An isoleucine ringed by lysines and glutamates lies on a helix of the target, a GNAT family acetyltransferase from Paucilactobacillus hokkaidonensis, and an 80-residue minibinder rests against it. All structures, and every rise or fall in binding described here, come from computation and have not been checked by experiment.

Target sequence: MEIRKVNLKTDLSDISLVYAKSWKHAYARIIPAQYLNELVGDKWISILSKSDREMLVLDNEGQSVGVVTFGVARDSEYSSEGELMSIYLLPEYIHKGYGTKLLKKAEIRLVELGYATIYLWVLAANNSGRNFYKQQGFHVAGNQREIEIGGSNLTEIRYIKNL

Starting binder: QKKPYTSEKLSKSILKSSDEDDSAFLEVVRAVRAGEPFDEEALKLIAKLFHLYNEDITYFLLDKMPPEQREAAEKYLASV

This is the structural model for those sequences.
């Protein structure tokens, strides 16, 4: 097991599958089942291949089984902060400390990029994710927003951490 | 009243696995930004820890330290 930079030529299929399987598992009681059941494994390849974001992958014997995505804030009002966009693991790799390891490597990289403060958006209904970020030293910032996924209107909460 | 960031706290982090080096590094970043003083042994350990990470971040952290601690840290970095 090692954490390394993404290889955009070879990893994108594995990473897109990590996204799809993680969504189906983590959001099973939050996002409509019809939407989740229709997710295809290659859904994210195009977006990830053209992203101006950075990715670190958890590599198990040549397979990318986890990913952390981060970089320049996508929200213009928080442009002085770095954004943690997602952490996903294949379901069989959760609850083993790998999410913490991925996050710490991303935080080091964000410090290297010059950020003193980082933020994320987490679904209000994702109690597991919110607990994880609290344990990692993130705090609720007070901002909320609405997003639509699969025809459902969902609330996201902004969390912030000083590095 | 802030307690100094101690060499004991840093040593425990460095003696663990490579994942613990990242934890120790992030804690040093936090302590530097918070203006926490370091004892002499912590400064020596910080200098060794910085060799695991790029020099741009080393320079960033040194610039944030109080002048007396910056001078001591720079001395130890030069001796490694």
């Amino acid at each position: 097991m090692e954490i390394r930079k993404v290889n955009l030529k070879t990893d994108l299929s594995d990473i897109s599958l990590v996204y799809a399987k993680s969504w189906k598992h983590a959001y099973a009681r939050i996002i409509p089942a019809q939407y989740l059941n229709e997710l295809v494994g290659d859904k994210w390849i195009s977006i990830l291949s053209k992203s101006d974001r950075e990715m670190l992958v958890l590599d198990n014997e040549g397979q990318s089984v986890g990913v952390v995505t981060f970089g320049v804030a996508r929200d213009s009002e928080y442009s002085s902060e770095g954004e943690l966009m997602s952490i996903y693991l294949l379901p069989e790799y959760i609850h083993k400390g790998y999410g913490t390891k991925l996050l710490k490597k991303a935080e080091i990289r964000l410090v290297e990029l010059g950020y003193a403060t980082i933020y994320l958006w987490v679904l209000a209904a994702n109690n597991s994710g919110r607990n994880f970020y609290k344990q990692q030293g993130f705090h609720v910032a007070g901002n909320q927003r609405e997003i639509e996924i699969g025809g459902s209107n969902l609330t996201e909460i902004r969390y912030i951490k000083n590095l | 009243q802030k307690k100094p960031y101690t060499s004991e706290k840093l040593s425990k982090s460095i003696l663990k696995s490579s994942d613990e080096d990242d934890s120790a590094f992030l804690e040093v970043v936090r302590a530097v930004r918070a203006g926490e003083p370091f004892d002499e042994e912590a400064l020596k350990l910080i200098a060794k820890l910085f060799h695991l990470y790029n020099e741009d971040i080393t320079y960033f952290l040194l610039d944030k330290m109080p002048p007396e601690q910056r001078e001591a840290a720079e001395k130890y970095l030069a001796s490694v």

The isoleucine is target I108, initially covered by binder D22, F25, L26 and Y53. The binder's second helix supplies most contacts, running from target K101 and K105 past V111 to the C-terminal L163. Each step makes two changes to the binder in the reference, the best design so far.

## Step 1: S23Q and R33W

In helix 2, binder S23 hydrogen-bonds to target K104, while R33 bonds to the backbone of target Y115 and L163 and lies against A116 and L163. The variant is a poorer predicted binder and is dropped. It cannot be placed reliably on the target. Tryptophan probably cannot reproduce arginine's hydrogen bonds, although the longer Q23 may also contribute.

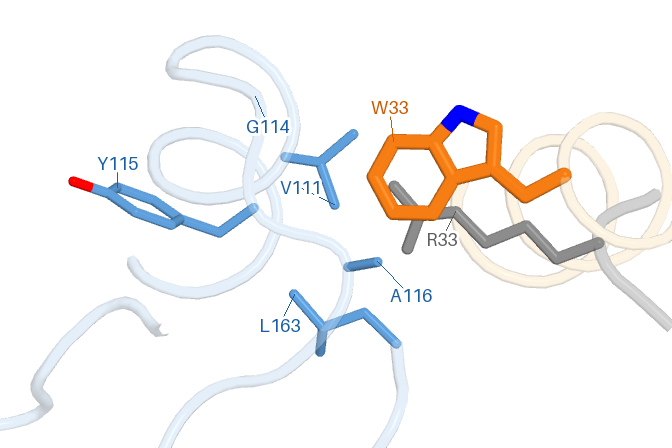
R33W, with the old side chain gray, the new one orange, and target residues including Y115, A116 and L163 blue. These views use one predicted model apiece and draw its polar contacts as dashes; a bond that most other predictions lack is treated as absent in the text.

## Step 2: R33K and I57L

The backbone-binding R33 becomes lysine, and I57, which touches target V111 and E112 from helix 4, becomes leucine. Predicted affinity decreases sharply, so the reference stands. No dependable pose emerges. Both changes look conservative, but lysine lacks arginine's spread of donors and leucine branches differently; either could spoil the fit.

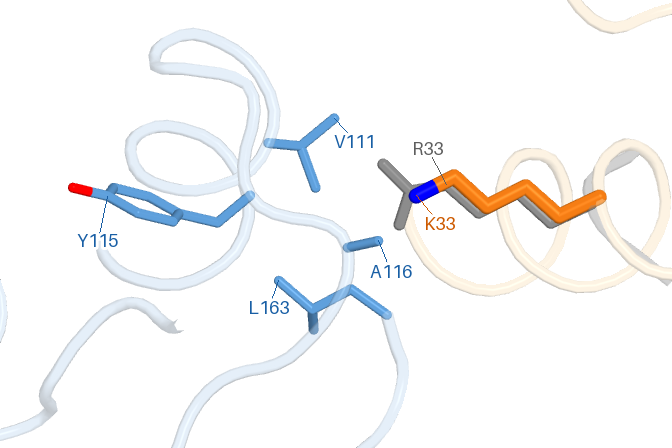
R33K overlaid on the earlier pose, near target V111, Y115, A116 and L163.

## Step 3: L26K and R33A

Binder L26 nestles among target K104, E107 and I108, and R33 reaches Y115 and L163. Replacing both is computed to be strongly unfavorable, and the pair is discarded. The binding mode becomes uncertain, plausibly because a charge arrives beside I108 while alanine removes the arginine's hydrogen bonds.

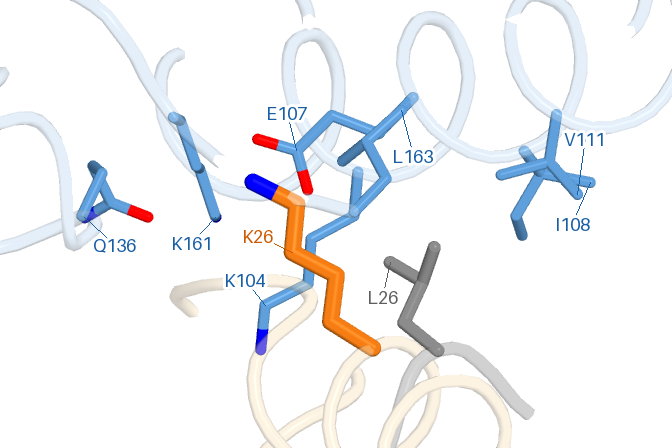
L26K overlaid on the earlier pose, near target K104, E107, I108 and V111.

## Step 4: K9G and L10F

Neither K9 nor L10, both in binder helix 1, makes lasting contact with the target. Predicted affinity increases, and this variant becomes the reference. The pose shifts: F10 settles against target K5, L56 and R109, and G9 grazes R109 and E112. Binder Y5 now meets target E112, while binder I14 touches I108 and forms a backbone hydrogen bond with K105. The ring may draw helix 1 into the interface, and losing a lysine may ease repulsion from R109, but the two effects cannot be separated.

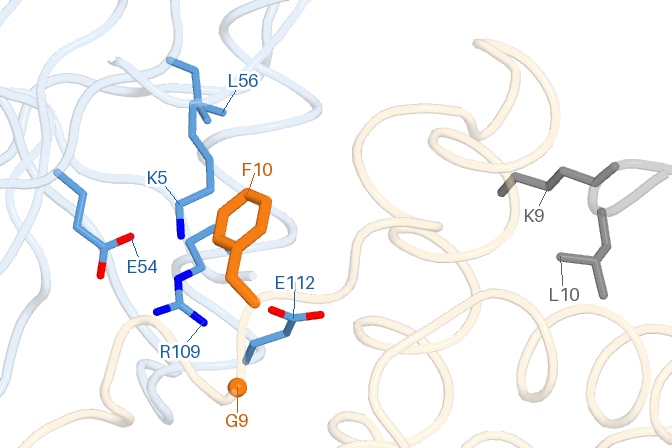
L10F and K9G, with the old binder overlaid on the new pose, near target K5, L56, R109 and E112.

## Step 5: G9Q and F10L

Binder G9, which skims target R109 and E112, gains a side chain, and F10, against K5, L56 and R109, reverts to leucine. The result is a much poorer predicted binder and is not kept. Its placement is unresolved. Glutamine may crowd a close approach just as the ring's broad surface is lost.

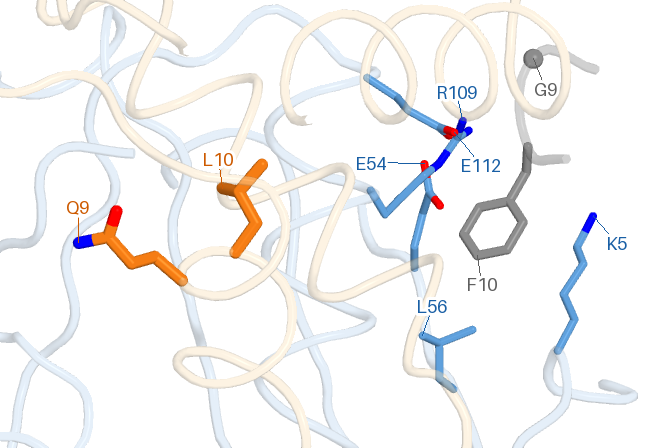
F10L and G9Q overlaid on the earlier pose, near target K5, L56, R109 and E112.

## Step 6: T6I and L26F

Binder T6 is a loop residue with no stable target partner, whereas L26 contacts target K104, E107 and I108. The pair is computed to be unfavorable and is set aside. I6 remains unengaged, and F26 touches E107, I108 and L163. Binder F25 gains V111, but Y5, D19 and D22 lose their packing against target E112, K101 and K104, respectively. The larger ring may unseat neighboring contacts.

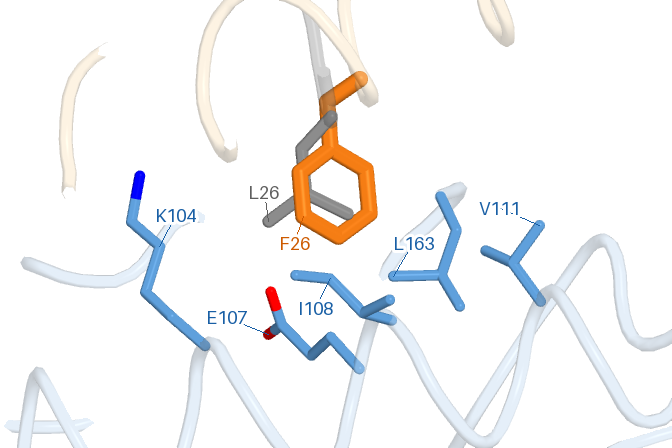
L26F beside target K104, E107, I108, V111 and L163.

## Step 7: Y5F and R33Q

Binder loop residue Y5 leans on target E112 and L113, and R33 bonds to the Y115 and L163 backbone. Predicted affinity is essentially unchanged, and the reference is retained. F5 keeps E112, while Q33 keeps A116 and the L163 hydrogen bond. Binder L15 and F60 pick up target I3 and V111, respectively, as F10 loses L56. A neutral donor thus appears tolerable at position 33, at least alongside Y5F.

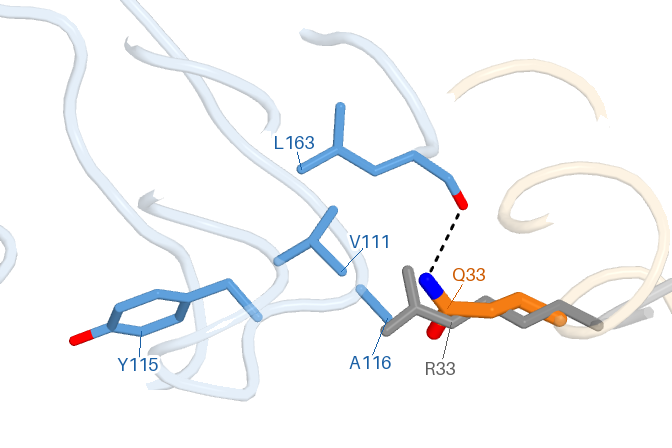
R33Q beside target V111, Y115, A116 and L163.

## Step 8: F10Q and R30D

Binder F10 lies against target K5, L56 and R109, while R30 in helix 2 only brushes L163. A large decrease in predicted affinity follows, and neither change is kept. With no trustworthy pose, the cause is uncertain: glutamine sacrifices nonpolar surface, and aspartate may be repelled by the target's C-terminal carboxylate.

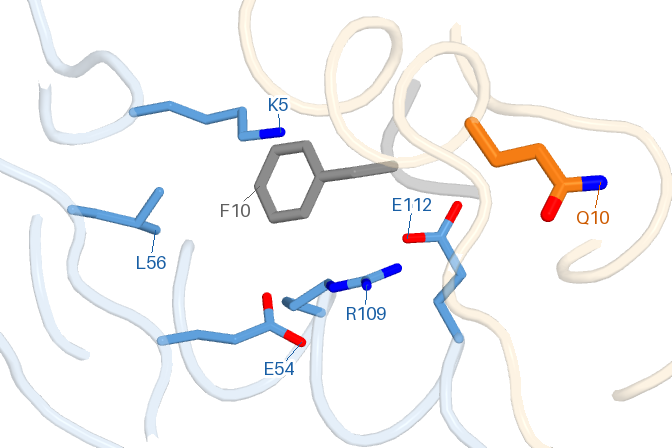
F10Q with target K5, E54, L56, R109 and E112.

## Step 9: S7D and S11N

In helix 1, binder S7 lightly touches target R109, as S11 does E112. The changes are computed to be about neutral and are not carried forward. D7 finds no lasting partner, N11 makes a backbone hydrogen bond with E112, and binder L15 gains target I3. These added contacts bring no evident benefit.

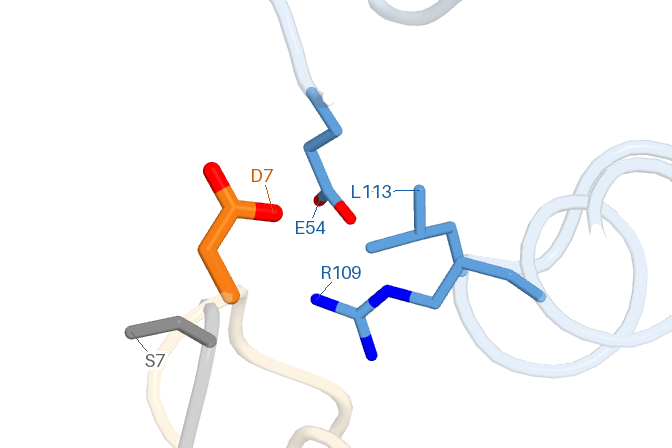
S7D, with the old binder overlaid on the new pose, near target E54, R109 and L113.

## Step 10: F10T and R33E

Threonine replaces the ring that contacts target K5, L56 and R109, and glutamate replaces the arginine bonded to Y115 and L163. This is a far poorer predicted binder, leaving the reference in place. No reliable complex is obtained. Glutamate cannot donate hydrogen bonds to backbone carbonyls and threonine covers little surface, so both patches probably suffer.

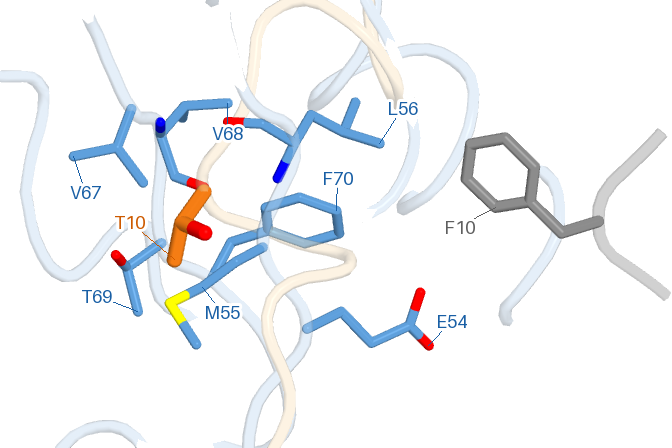
F10T overlaid on the earlier pose, with target residues including E54, M55 and L56.

## Step 11: S23Q and L26R

Binder S23 and L26 both contact target K104, and L26 also meets E107 and I108. The combination is computed to be highly unfavorable and is rejected. The variant has no well-defined pose. Arginine may be ill suited to lying between nonpolar I108 and positive K104, though S23Q could share responsibility.

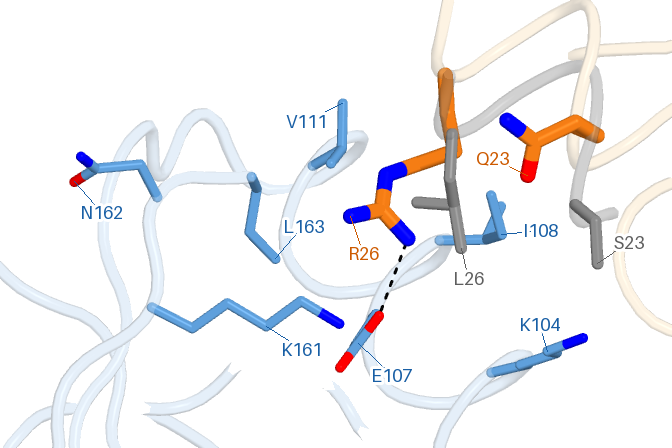
L26R and S23Q with target residues including K104, E107, I108 and V111.

## Step 12: V29L and L52G

Binder V29 in helix 2 touches target V111, while loop residue L52 has no persistent contact. The variant is a better predicted binder and becomes the reference. L29 reaches both V111 and L163, and G52 stays unengaged. In the shifted pose, binder Y5 hydrogen-bonds to target E112, F10 trades L56 and R109 for I108 and E112, and L26 loses E107. Either leucine's reach or a more flexible loop could underlie the gain.

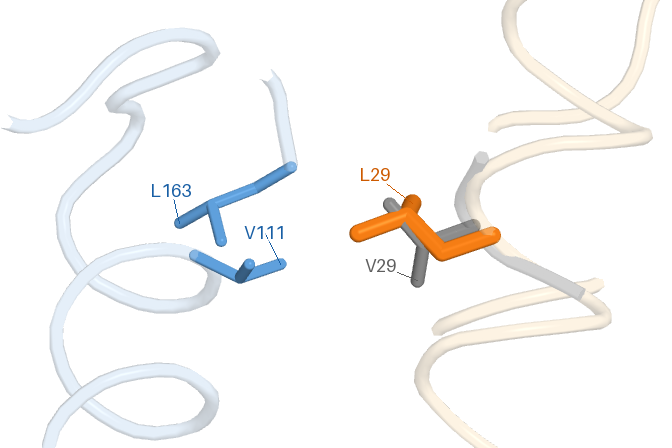
V29L beside target V111 and L163.

## Step 13: S7M and S17L

Binder S7 now hydrogen-bonds to target E112, and loop residue S17 holds K105 through backbone and side-chain hydrogen bonds. Predicted affinity decreases steeply, so both serines stay. The variant's position on the target is uncertain. Nonpolar side chains cannot replace the hydroxyls' bonds to these charged partners, which likely accounts for the loss.

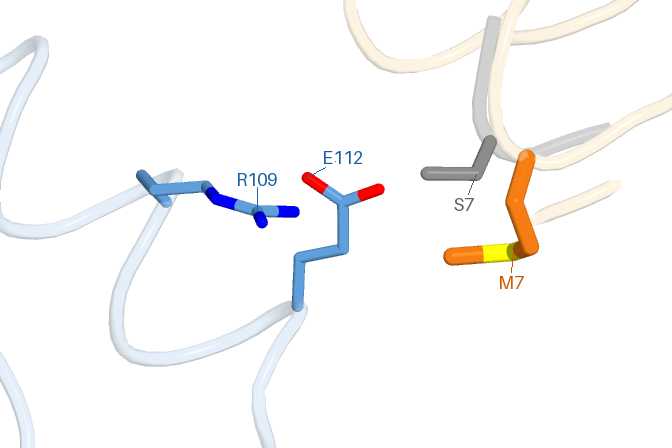
S7M with target R109 and E112.

## Step 14: F10W and R33K

Binder F10 rests on target I108 and E112, while R33 engages Y115, A116 and L163. The changes are computed to be strongly unfavorable and are abandoned. W10 keeps both partners, but K33 retains only its hydrogen bond and packing with L163. Losing Y115 and A116 is the visible difference, although tryptophan's bulk may carry its own cost.

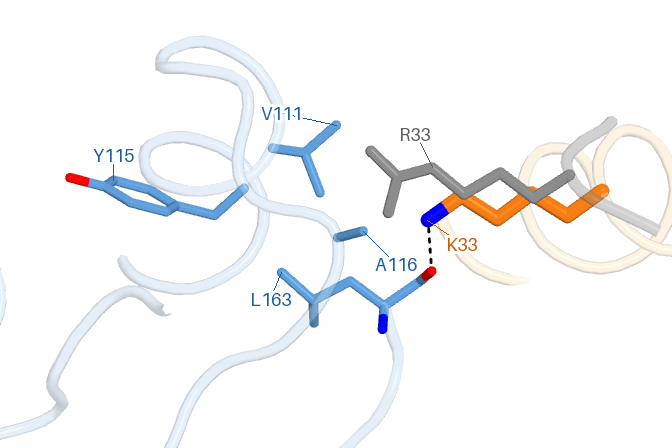
R33K beside target V111, Y115, A116 and L163.

## Step 15: F10L and R33Q

Leucine replaces the binder's ring on target I108 and E112, and glutamine replaces the arginine spanning Y115 and L163. Predicted affinity decreases, and the reference holds. L10 touches only E112, and Q33 keeps only the L163 hydrogen bond. Binder Y5 and S7 release target E112, although S11 and I14 engage it and D19 forms a salt bridge with K104. Since R33Q is tolerated in step 7, the missing ring is the likelier cause, though the backgrounds differ.

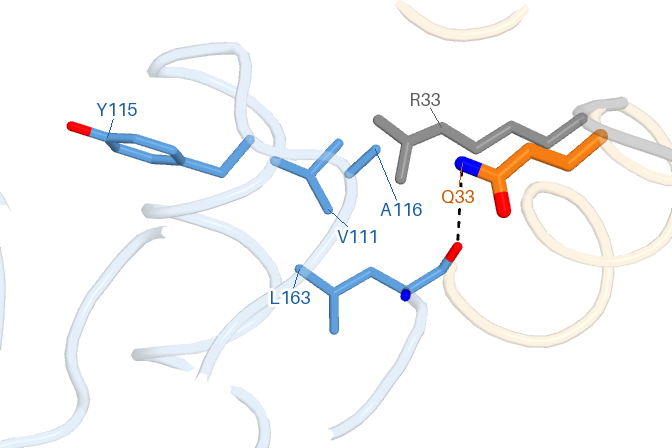
R33Q beside target V111, Y115, A116 and L163.

## Step 16: L29V and E36L

Binder L29, touching target V111 and L163, returns to valine, and E36, a loop residue without stable target contact, becomes leucine. The pair is computed to be favorable and is adopted. V29 touches only V111, L36 has no steady partner, and binder L26 regains target E107. These contacts do not readily explain the gain, but it suggests that leucine is dispensable at position 29.

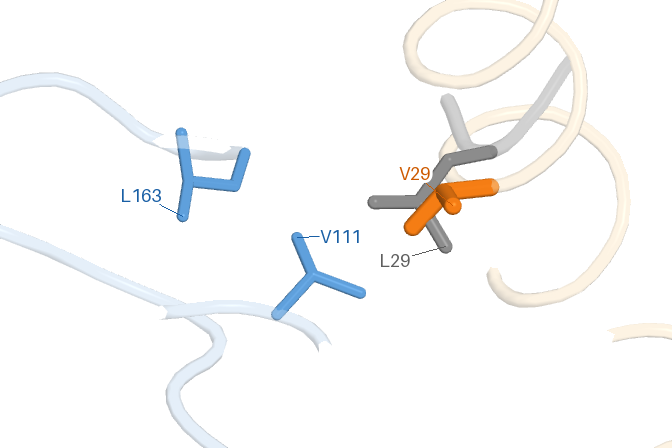
L29V beside target V111 and L163.

## What the target wants

The best design is that of step 16, a far better predicted binder than the start, with a confidently modelled interface. It carries K9G, L10F, E36L and L52G.

Final binder: QKKPYTSEGFSKSILKSSDEDDSAFLEVVRAVRAGLPFDEEALKLIAKLFHGYNEDITYFLLDKMPPEQREAAEKYLASV

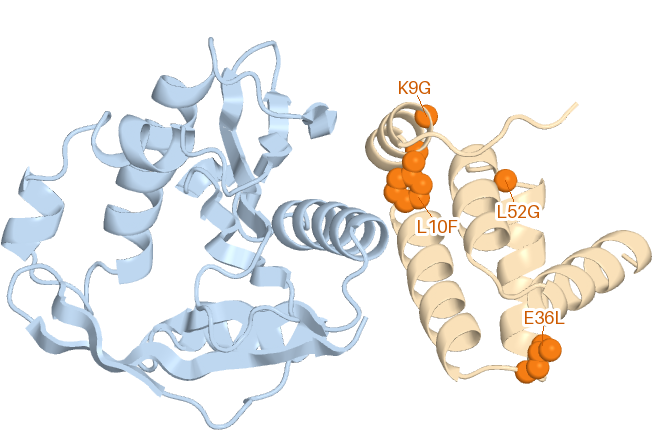
The final complex, with the target pale blue, the binder pale orange, and side chains that differ from the start as orange spheres.

The predictions favor nonpolar cover over target I108 and V111, supplied by binder F10, I14, F25, L26, V29 and F60, with L15 reaching target I3 and R4. Phenylalanine fares best at position 10 and leucine at 26, while 29 accepts valine or leucine. Around this core, they favor polar partners for the target's charges: binder Y5 and S7 for E112, S17 and D22 for K105, and S23 for K104. Position 33 suits a donor to the target backbone, with arginine reaching both Y115 and L163 and glutamine tolerated in one setting. G9, L36 and G52 accompany gains without forming substantial contacts.

Because changes come in pairs, these individual preferences remain inferences. The predictions argue against charge or extra bulk at binder position 26, smaller or polar residues at 10, nonpolar replacements for S7 and S17 together, and lysine, alanine, glutamate or tryptophan at 33.